TusC from Hahella: working through substitutions in a 70-residue minibinder

Target, the sulfurtransferase TusC from Hahella (possibly one domain of it): MSAKRLLFVFSNSPFGNALGAEGLDAVLAASVFDQDVTLIFQLDGIYQLMKDGDTADIGIKDHRKGFKALEMYGVDTILVDAMDMEARGITESQLAIPAQPVDRTKITETIHQADAIFTF
Starting binder: SLVFKMFREMRKIYKENDNPEDILKQFEELFNELEEEAEEEGDPEEIERIRPVYLILLIIFFIVASEKNQ

Computed backbone of the complex, before any changes:
Amino acid sequence: MSAKRLLFVFSNSPFGNALGAEGLDAVLAASVFDQDVTLIFQLDGIYQLMKDGDTADIGIKDHRKGFKALEMYGVDTILVDAMDMEARGITESQLAIPAQPVDRTKITETIHQADAIFTF
Amino acid sequence: SLVFKMFREMRKIYKENDNPEDILKQFEELFNELEEEAEEEGDPEEIERIRPVYLILLIIFFIVASEKNQ
Repeated sequence: MSAKRLLFVFSNSPFGNALGAEGLDAVLAASVFDQDVTLIFQLDGIYQLMKDGDTADIGIKDHRKGFKALEMYGVDTILVDAMDMEARGITESQLAIPAQPVDRTKITETIHQADAIFTF
Repeated sequence: SLVFKMFREMRKIYKENDNPEDILKQFEELFNELEEEAEEEGDPEEIERIRPVYLILLIIFFIVASEKNQ
């Protein structure tokens, strides 16, 4: 029995909506079924990975702590669009968890290979 | 949190059972119990927060179960 490749794409800002928290819960849910899980953060979704900054980011604090739980569940394929990071002035050291900056070709290939795609 | 309780219990149900229909029945029973728990604690908004996650879990389970049934 072969595992499905499940892809979770985070594209929306964490401010003003709950999509990031729903996406985190879905990723953790996928570990329930021992499937091949890949995360992509792109566009304003990259802000969901940022370390705790000032106290002004109320909603961001809560689900950023949840992303740290990903290590407990063995999720280790976390990709971030390098061009989107550069455009926003974001460096790897500012991310709350280890994520691999990748180019758009890798993003496209990853999407193409996915068996199911969930967006947030 | 209620969401993490749901994950732990669903993983247990999935791991301990082989029949997809039995698993789905137990998932439904679990979610009903979580709804009752949220109402008893006076936080009905909590169940509305986890409902979309539960639906995503069901979709993922359906994808996975098609492989088990070969």

The site on TusC is mostly greasy. Its helices offer L28, A29, A30, V32 and F33, with Y73 nearby, and its strands add L6, A116, F118 and F120. Charge sits around the rim: E22 and D25 on one side, K4 and D34 in loops. The binder is three helices, and helices 1 and 3 make most of the contacts. Everything here is computed, not measured: the structures are models, and each change in binding is a model's estimate from the predicted interface. Each candidate is built on the working design, which changes only when a candidate improves on it.

1. The first candidate is F to M at position 61, on helix 3. In the starting design F61 rests against the target's F33. Predicted affinity is about the same, so the starting design stays. The model doesn't place M61 with confidence, so its contacts can't be read closely. Methionine is also large and hydrophobic, which may be why little changes.

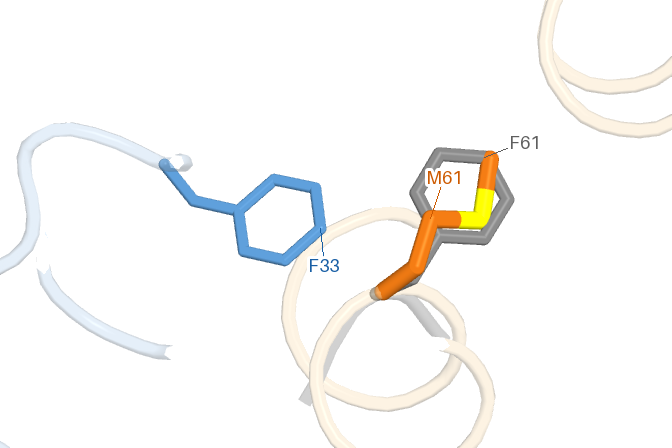
F61M on the binder, with the old side chain in gray, the new one in orange and the target's F33 in blue. In every panel, a dashed line is a polar contact in that particular model; some don't hold up in repeat predictions, and the text doesn't count them.

2. Next come two substitutions together: Y to W at position 14 on helix 1, and V to I at position 53 on helix 3. Y14 touches the target's F33, and V53 touches D25. This time predicted affinity is much higher, and the double mutant becomes the working design. W14 still meets F33 and I53 still meets D25, so the contact partners don't explain the gain. Both new side chains are larger and can cover more hydrophobic surface, a likely reason, but the pair can't be separated.

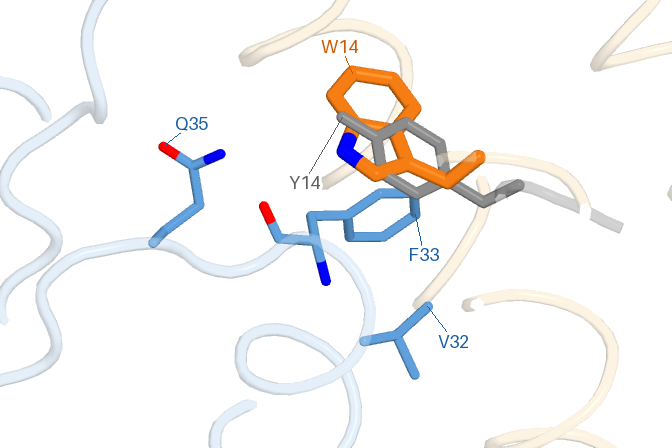
Y14W, with the target's V32, F33 and Q35.

3. Helix 3 changes twice here: P to R at position 52 and I to F at position 56. P52 has no steady contact in the working design, while I56 touches the target's A26. The model again predicts much higher affinity, and both substitutions are carried forward. R52 now lies against E22 and forms a salt bridge with D25, and F56 keeps A26 and adds F120. Positive charge facing acidic residues and an aromatic ring among hydrophobic ones both make sense, though the shares are unknown.

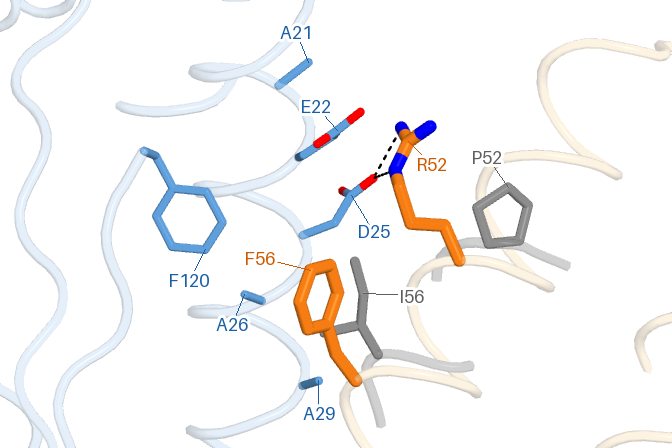
P52R and I56F, with the target's A21, E22, D25, A26, A29 and F120.

4. Position 61 returns, now as F to A. F61 still sits against the target's F33. Predicted affinity is much lower, and the working design stands. A61 still reaches F33, but alanine has only a methyl group to offer, so lost hydrophobic bulk is the probable cause. Methionine, which keeps that bulk, made little difference in candidate 1.

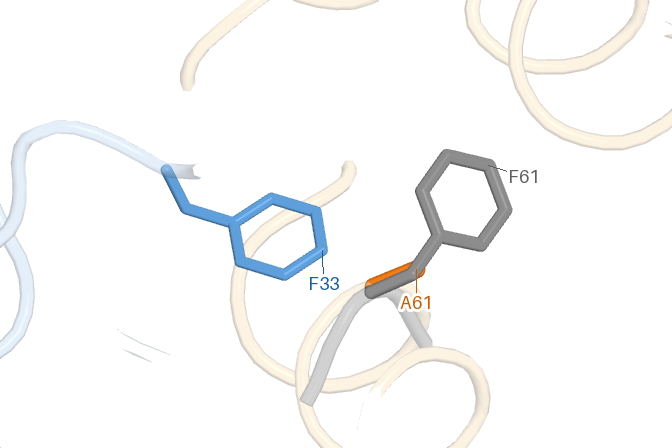
F61A, with the target's F33.

5. Two more helix 3 substitutions arrive together: L to Y at position 57 and E to R at position 67. L57 touches F33, while E67 lies along M1 and K4 of the target and forms a salt bridge with K4. The result is lower predicted affinity, so neither is kept. Y57 moves to A29 and V32, and R67 still touches K4 but without the salt bridge. Placing positive beside positive is a plausible cost, though Y57 may share the blame.

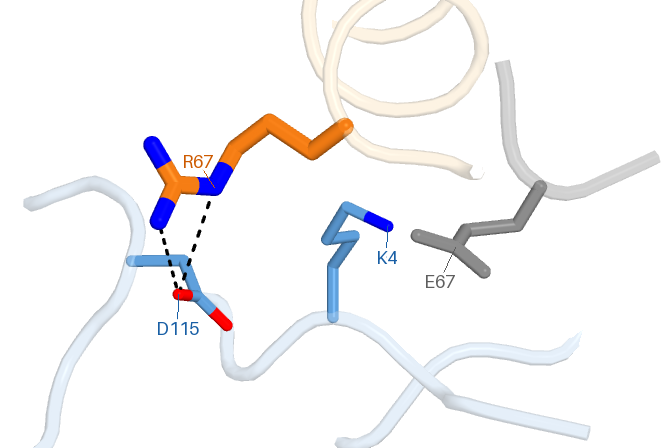
E67R, with the old binder laid onto the new pose and the target's K4 and D115.

6. This candidate is K to R at position 15, on helix 1, where K15 only grazes the target's D34. There is no real change in predicted affinity, and the working design keeps its lysine. R15 does form a salt bridge with D34, but R11 loses its own salt bridge with the same residue. One charge contact may simply be replacing another.

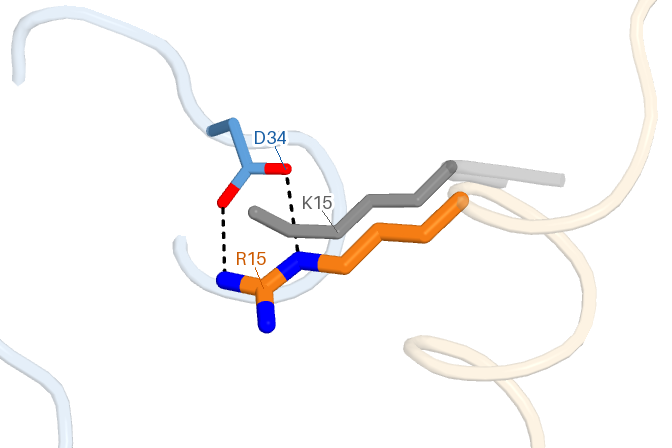
K15R, with the target's D34.

7. F to T at position 27, on helix 2, is paired with I to Y at position 63, on helix 3. F27 covers the target's F33, and I63 touches A116. Predicted affinity falls a long way, and the working design is unchanged. T27 has no steady contact, whereas Y63 gains K4 and L6, keeps A116 and hydrogen-bonds to the backbone of D115. Losing an aromatic ring from F33 is the likelier cause, but the two substitutions weren't tried apart.

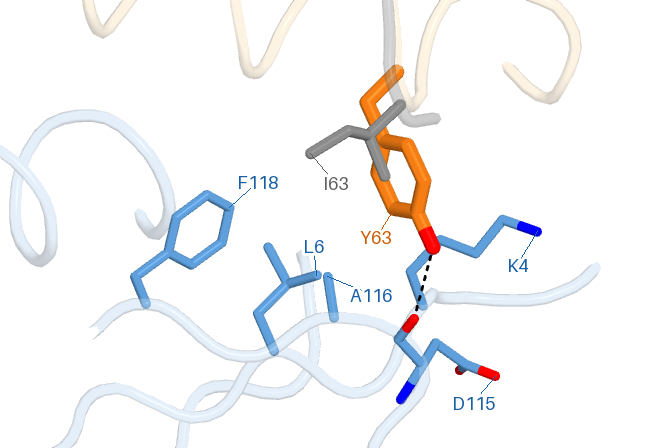
I63Y, with the target's K4, L6, D115, A116 and F118.

8. Now R to H at position 11, on helix 1. R11 lies on the target's V32, hydrogen-bonds to the backbone of S31 and forms a salt bridge with D34. With histidine there, the model expects lower affinity, and R11 stays. H11 keeps V32 and has a hydrogen bond to D34, but the salt bridge and the S31 bond are gone. Histidine is shorter and often uncharged near neutral pH, which fits the loss.

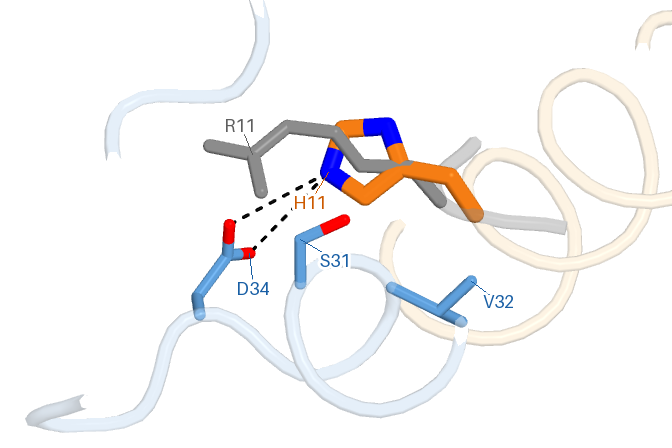
R11H, with the target's S31, V32 and D34.

9. F to L at position 7 is a single substitution on helix 1. F7 touches S31, V32 and Y73 of the target. Affinity is predicted to be higher, and L7 enters the working design. It now meets L28 and Y73, while L57 on helix 3 picks up V32. L7 itself has fewer partners than F7, so the contacts don't fully explain the gain; a smaller hydrophobic side chain may suit this spot better.

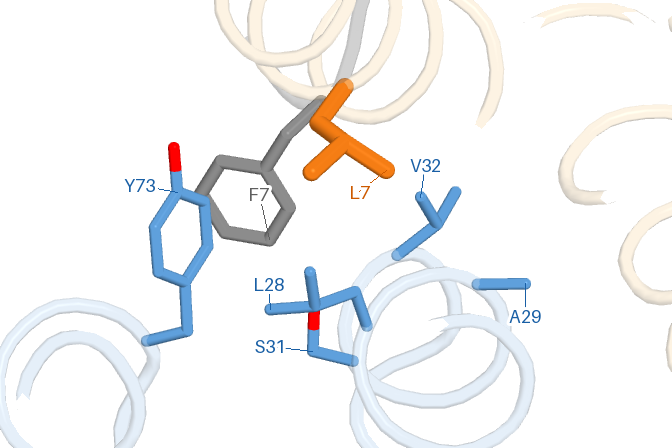
F7L, with the target's L28, A29, S31, V32 and Y73.

10. K to R at position 15 is tried again, now alongside L7. K15 still only brushes the target's D34. Predicted affinity is essentially unchanged, and lysine remains. R15 lies against D34 and forms a salt bridge with it. A contact like this at the charged rim may be partly offset by the cost of stripping water from both groups.

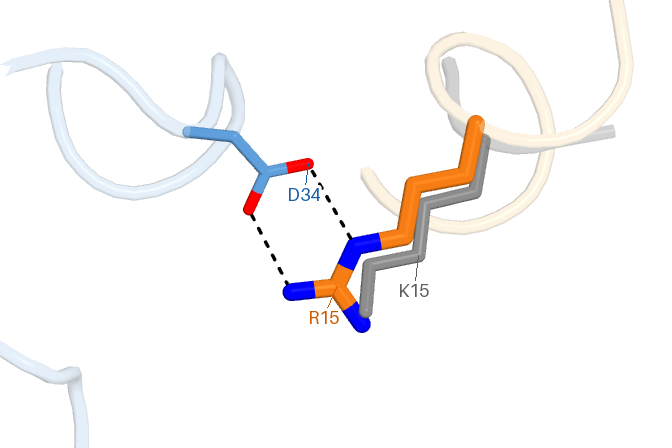
K15R in the newer working design, with the target's D34.

11. On helix 3, F to M at position 56 is combined with V to A at position 64. F56 touches A26 and F120 of the target; V64 touches K4, F33 and Q35. The pair brings lower predicted affinity and is dropped. M56 trades F120 for A29 and F118, and A64 loses K4. Less hydrophobic bulk at 64 and no aromatic ring at 56 could each contribute.

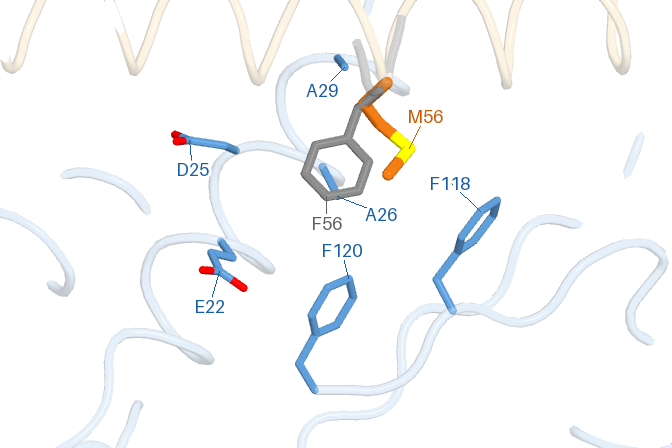
F56M, with the target's E22, D25, A26, A29, F118 and F120.

12. D to E at position 22 is on helix 2, where D22 has no steady contact with the target. Predicted affinity is about level, so the working design stays. E22 of the binder makes no steady contact either. The charge is the same and the position is away from the interface, so a flat result is unsurprising.

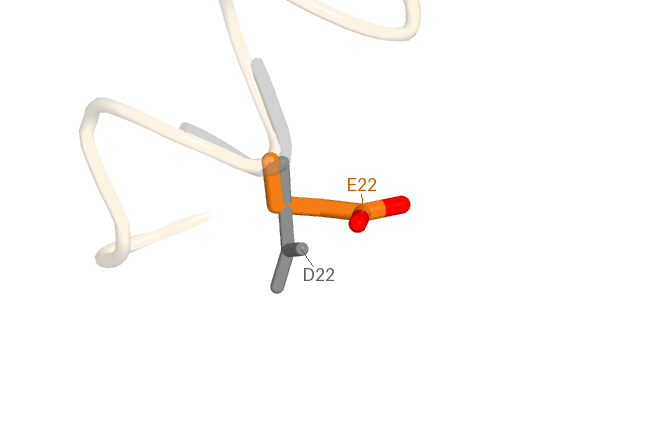
D22E, where no target residue is close enough to be drawn.

13. K to R at position 15 appears once more, joined by E to Q at position 41 on helix 2. K15 barely meets the target's D34, and E41 meets nothing steadily. The pair leaves predicted affinity where it was, and neither is adopted. R15 again forms its salt bridge with D34, and Q41 stays out of contact. Removing a negative charge at 41 has no visible effect, as expected so far from the target.

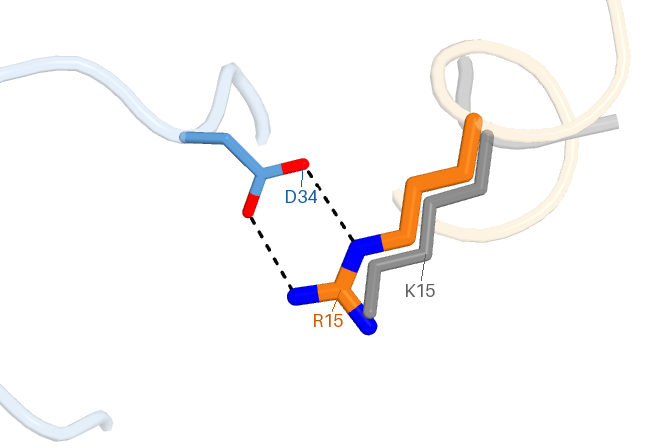
K15R, from the candidate that also carries E41Q, with the target's D34.

14. R to K at position 11 is tried with F to L at position 61. In the current working design R11 has only light contact with the target's S31 and V32, and F61 rests on F33. Predicted affinity barely moves, and the working design is retained. K11 touches V32 and L61 still covers F33. Both swaps preserve the basic character, positive at 11 and bulky hydrophobic at 61, which probably explains the tolerance.

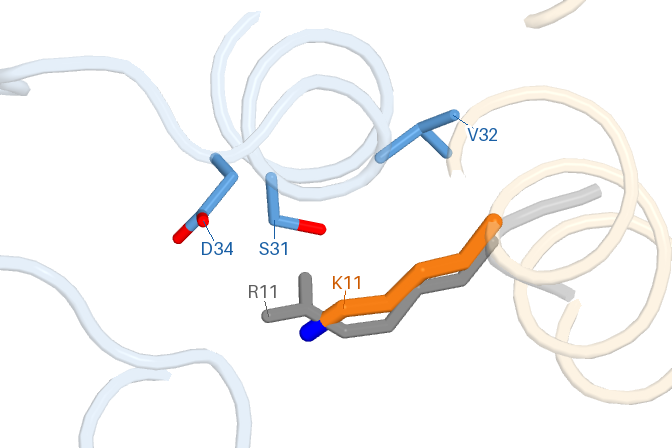
R11K, with the target's S31, V32 and D34.

15. Two helix 3 residues change: I to H at position 60 and E to M at position 67. I60 sits among A29, A30 and F33 of the target, and E67 holds a salt bridge with K4. Predicted affinity is much lower, so both are rejected. H60 actually touches more residues and hydrogen-bonds to the backbone of A26, while M67 loses the salt bridge and contacts M1. A polar ring in a greasy pocket is a likely penalty, with the lost charge pair a possible second.

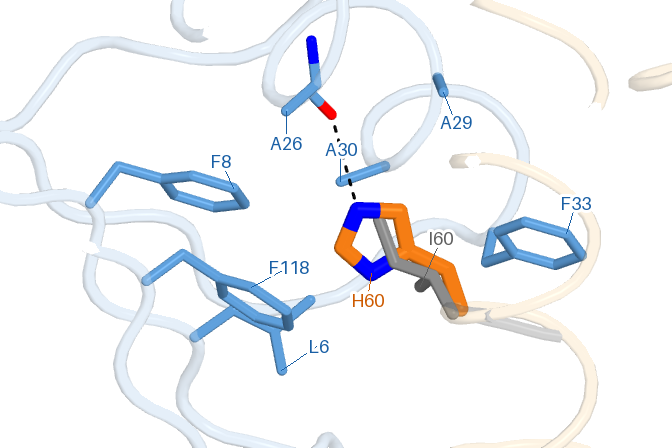
I60H, with the target's L6, F8, A26, A29, A30, F33 and F118.

16. The last candidate joins F to L at position 27, on helix 2, with F to V at position 56, on helix 3. F27 lies on the target's F33, and F56 on A26 and F120. The model puts affinity lower, and the working design holds. L27 has no steady contact, and V56 touches A26 and A29 but not F120. Two aromatic rings are lost at once, so the smaller hydrophobic surface is a reasonable explanation.

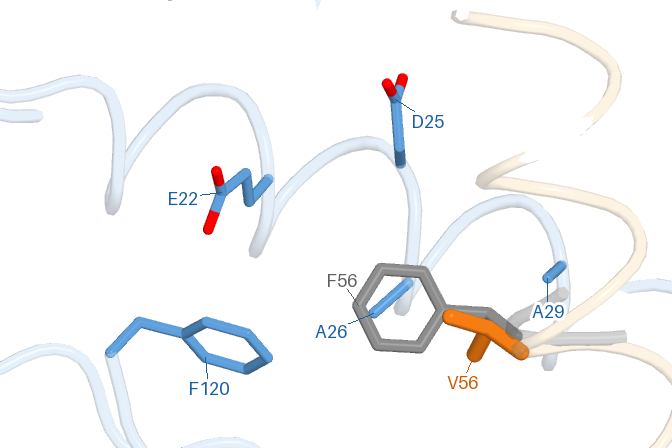
F56V, with the target's E22, D25, A26, A29 and F120.

The best design overall is therefore the one from candidate 9, carrying F7L, Y14W, P52R, V53I and I56F. Its predicted affinity is much higher than the starting design's.

Final binder: SLVFKMLREMRKIWKENDNPEDILKQFEELFNELEEEAEEEGDPEEIERIRRIYLFLLIIFFIVASEKNQ

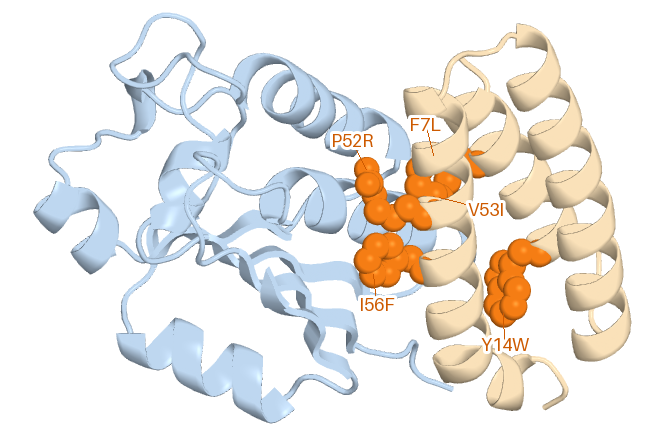
The whole final complex, with the target in pale blue, the binder in pale orange and the side chains that differ from the start as orange spheres.

What TusC wants, as far as these predictions go, is a broad hydrophobic face with charges placed at its edge. On helix 3, position 60 favors an aliphatic side chain against A29, A30 and F33, and position 61 needs bulk on F33: M or L will do, but A won't. Position 56 seems to favor phenylalanine near A26 and F120, though every test there came with a second substitution. On helix 1, W14 covers V32 and F33, and leucine is preferred over phenylalanine at 7. F27 on helix 2 looks worth keeping for F33, with the same caution about paired changes.

At the rim, opposite charges are the sensible choice. R52 faces E22 and D25, and E67 faces K4. Position 11 accepts R or K but not H, while R and K are interchangeable at 15. The predictions advise against shrinking the side chains that cover F33, putting polar groups in the greasy center, or counting contacts as proof of gain: Y63 and H60 both added contacts in candidates that fell far behind.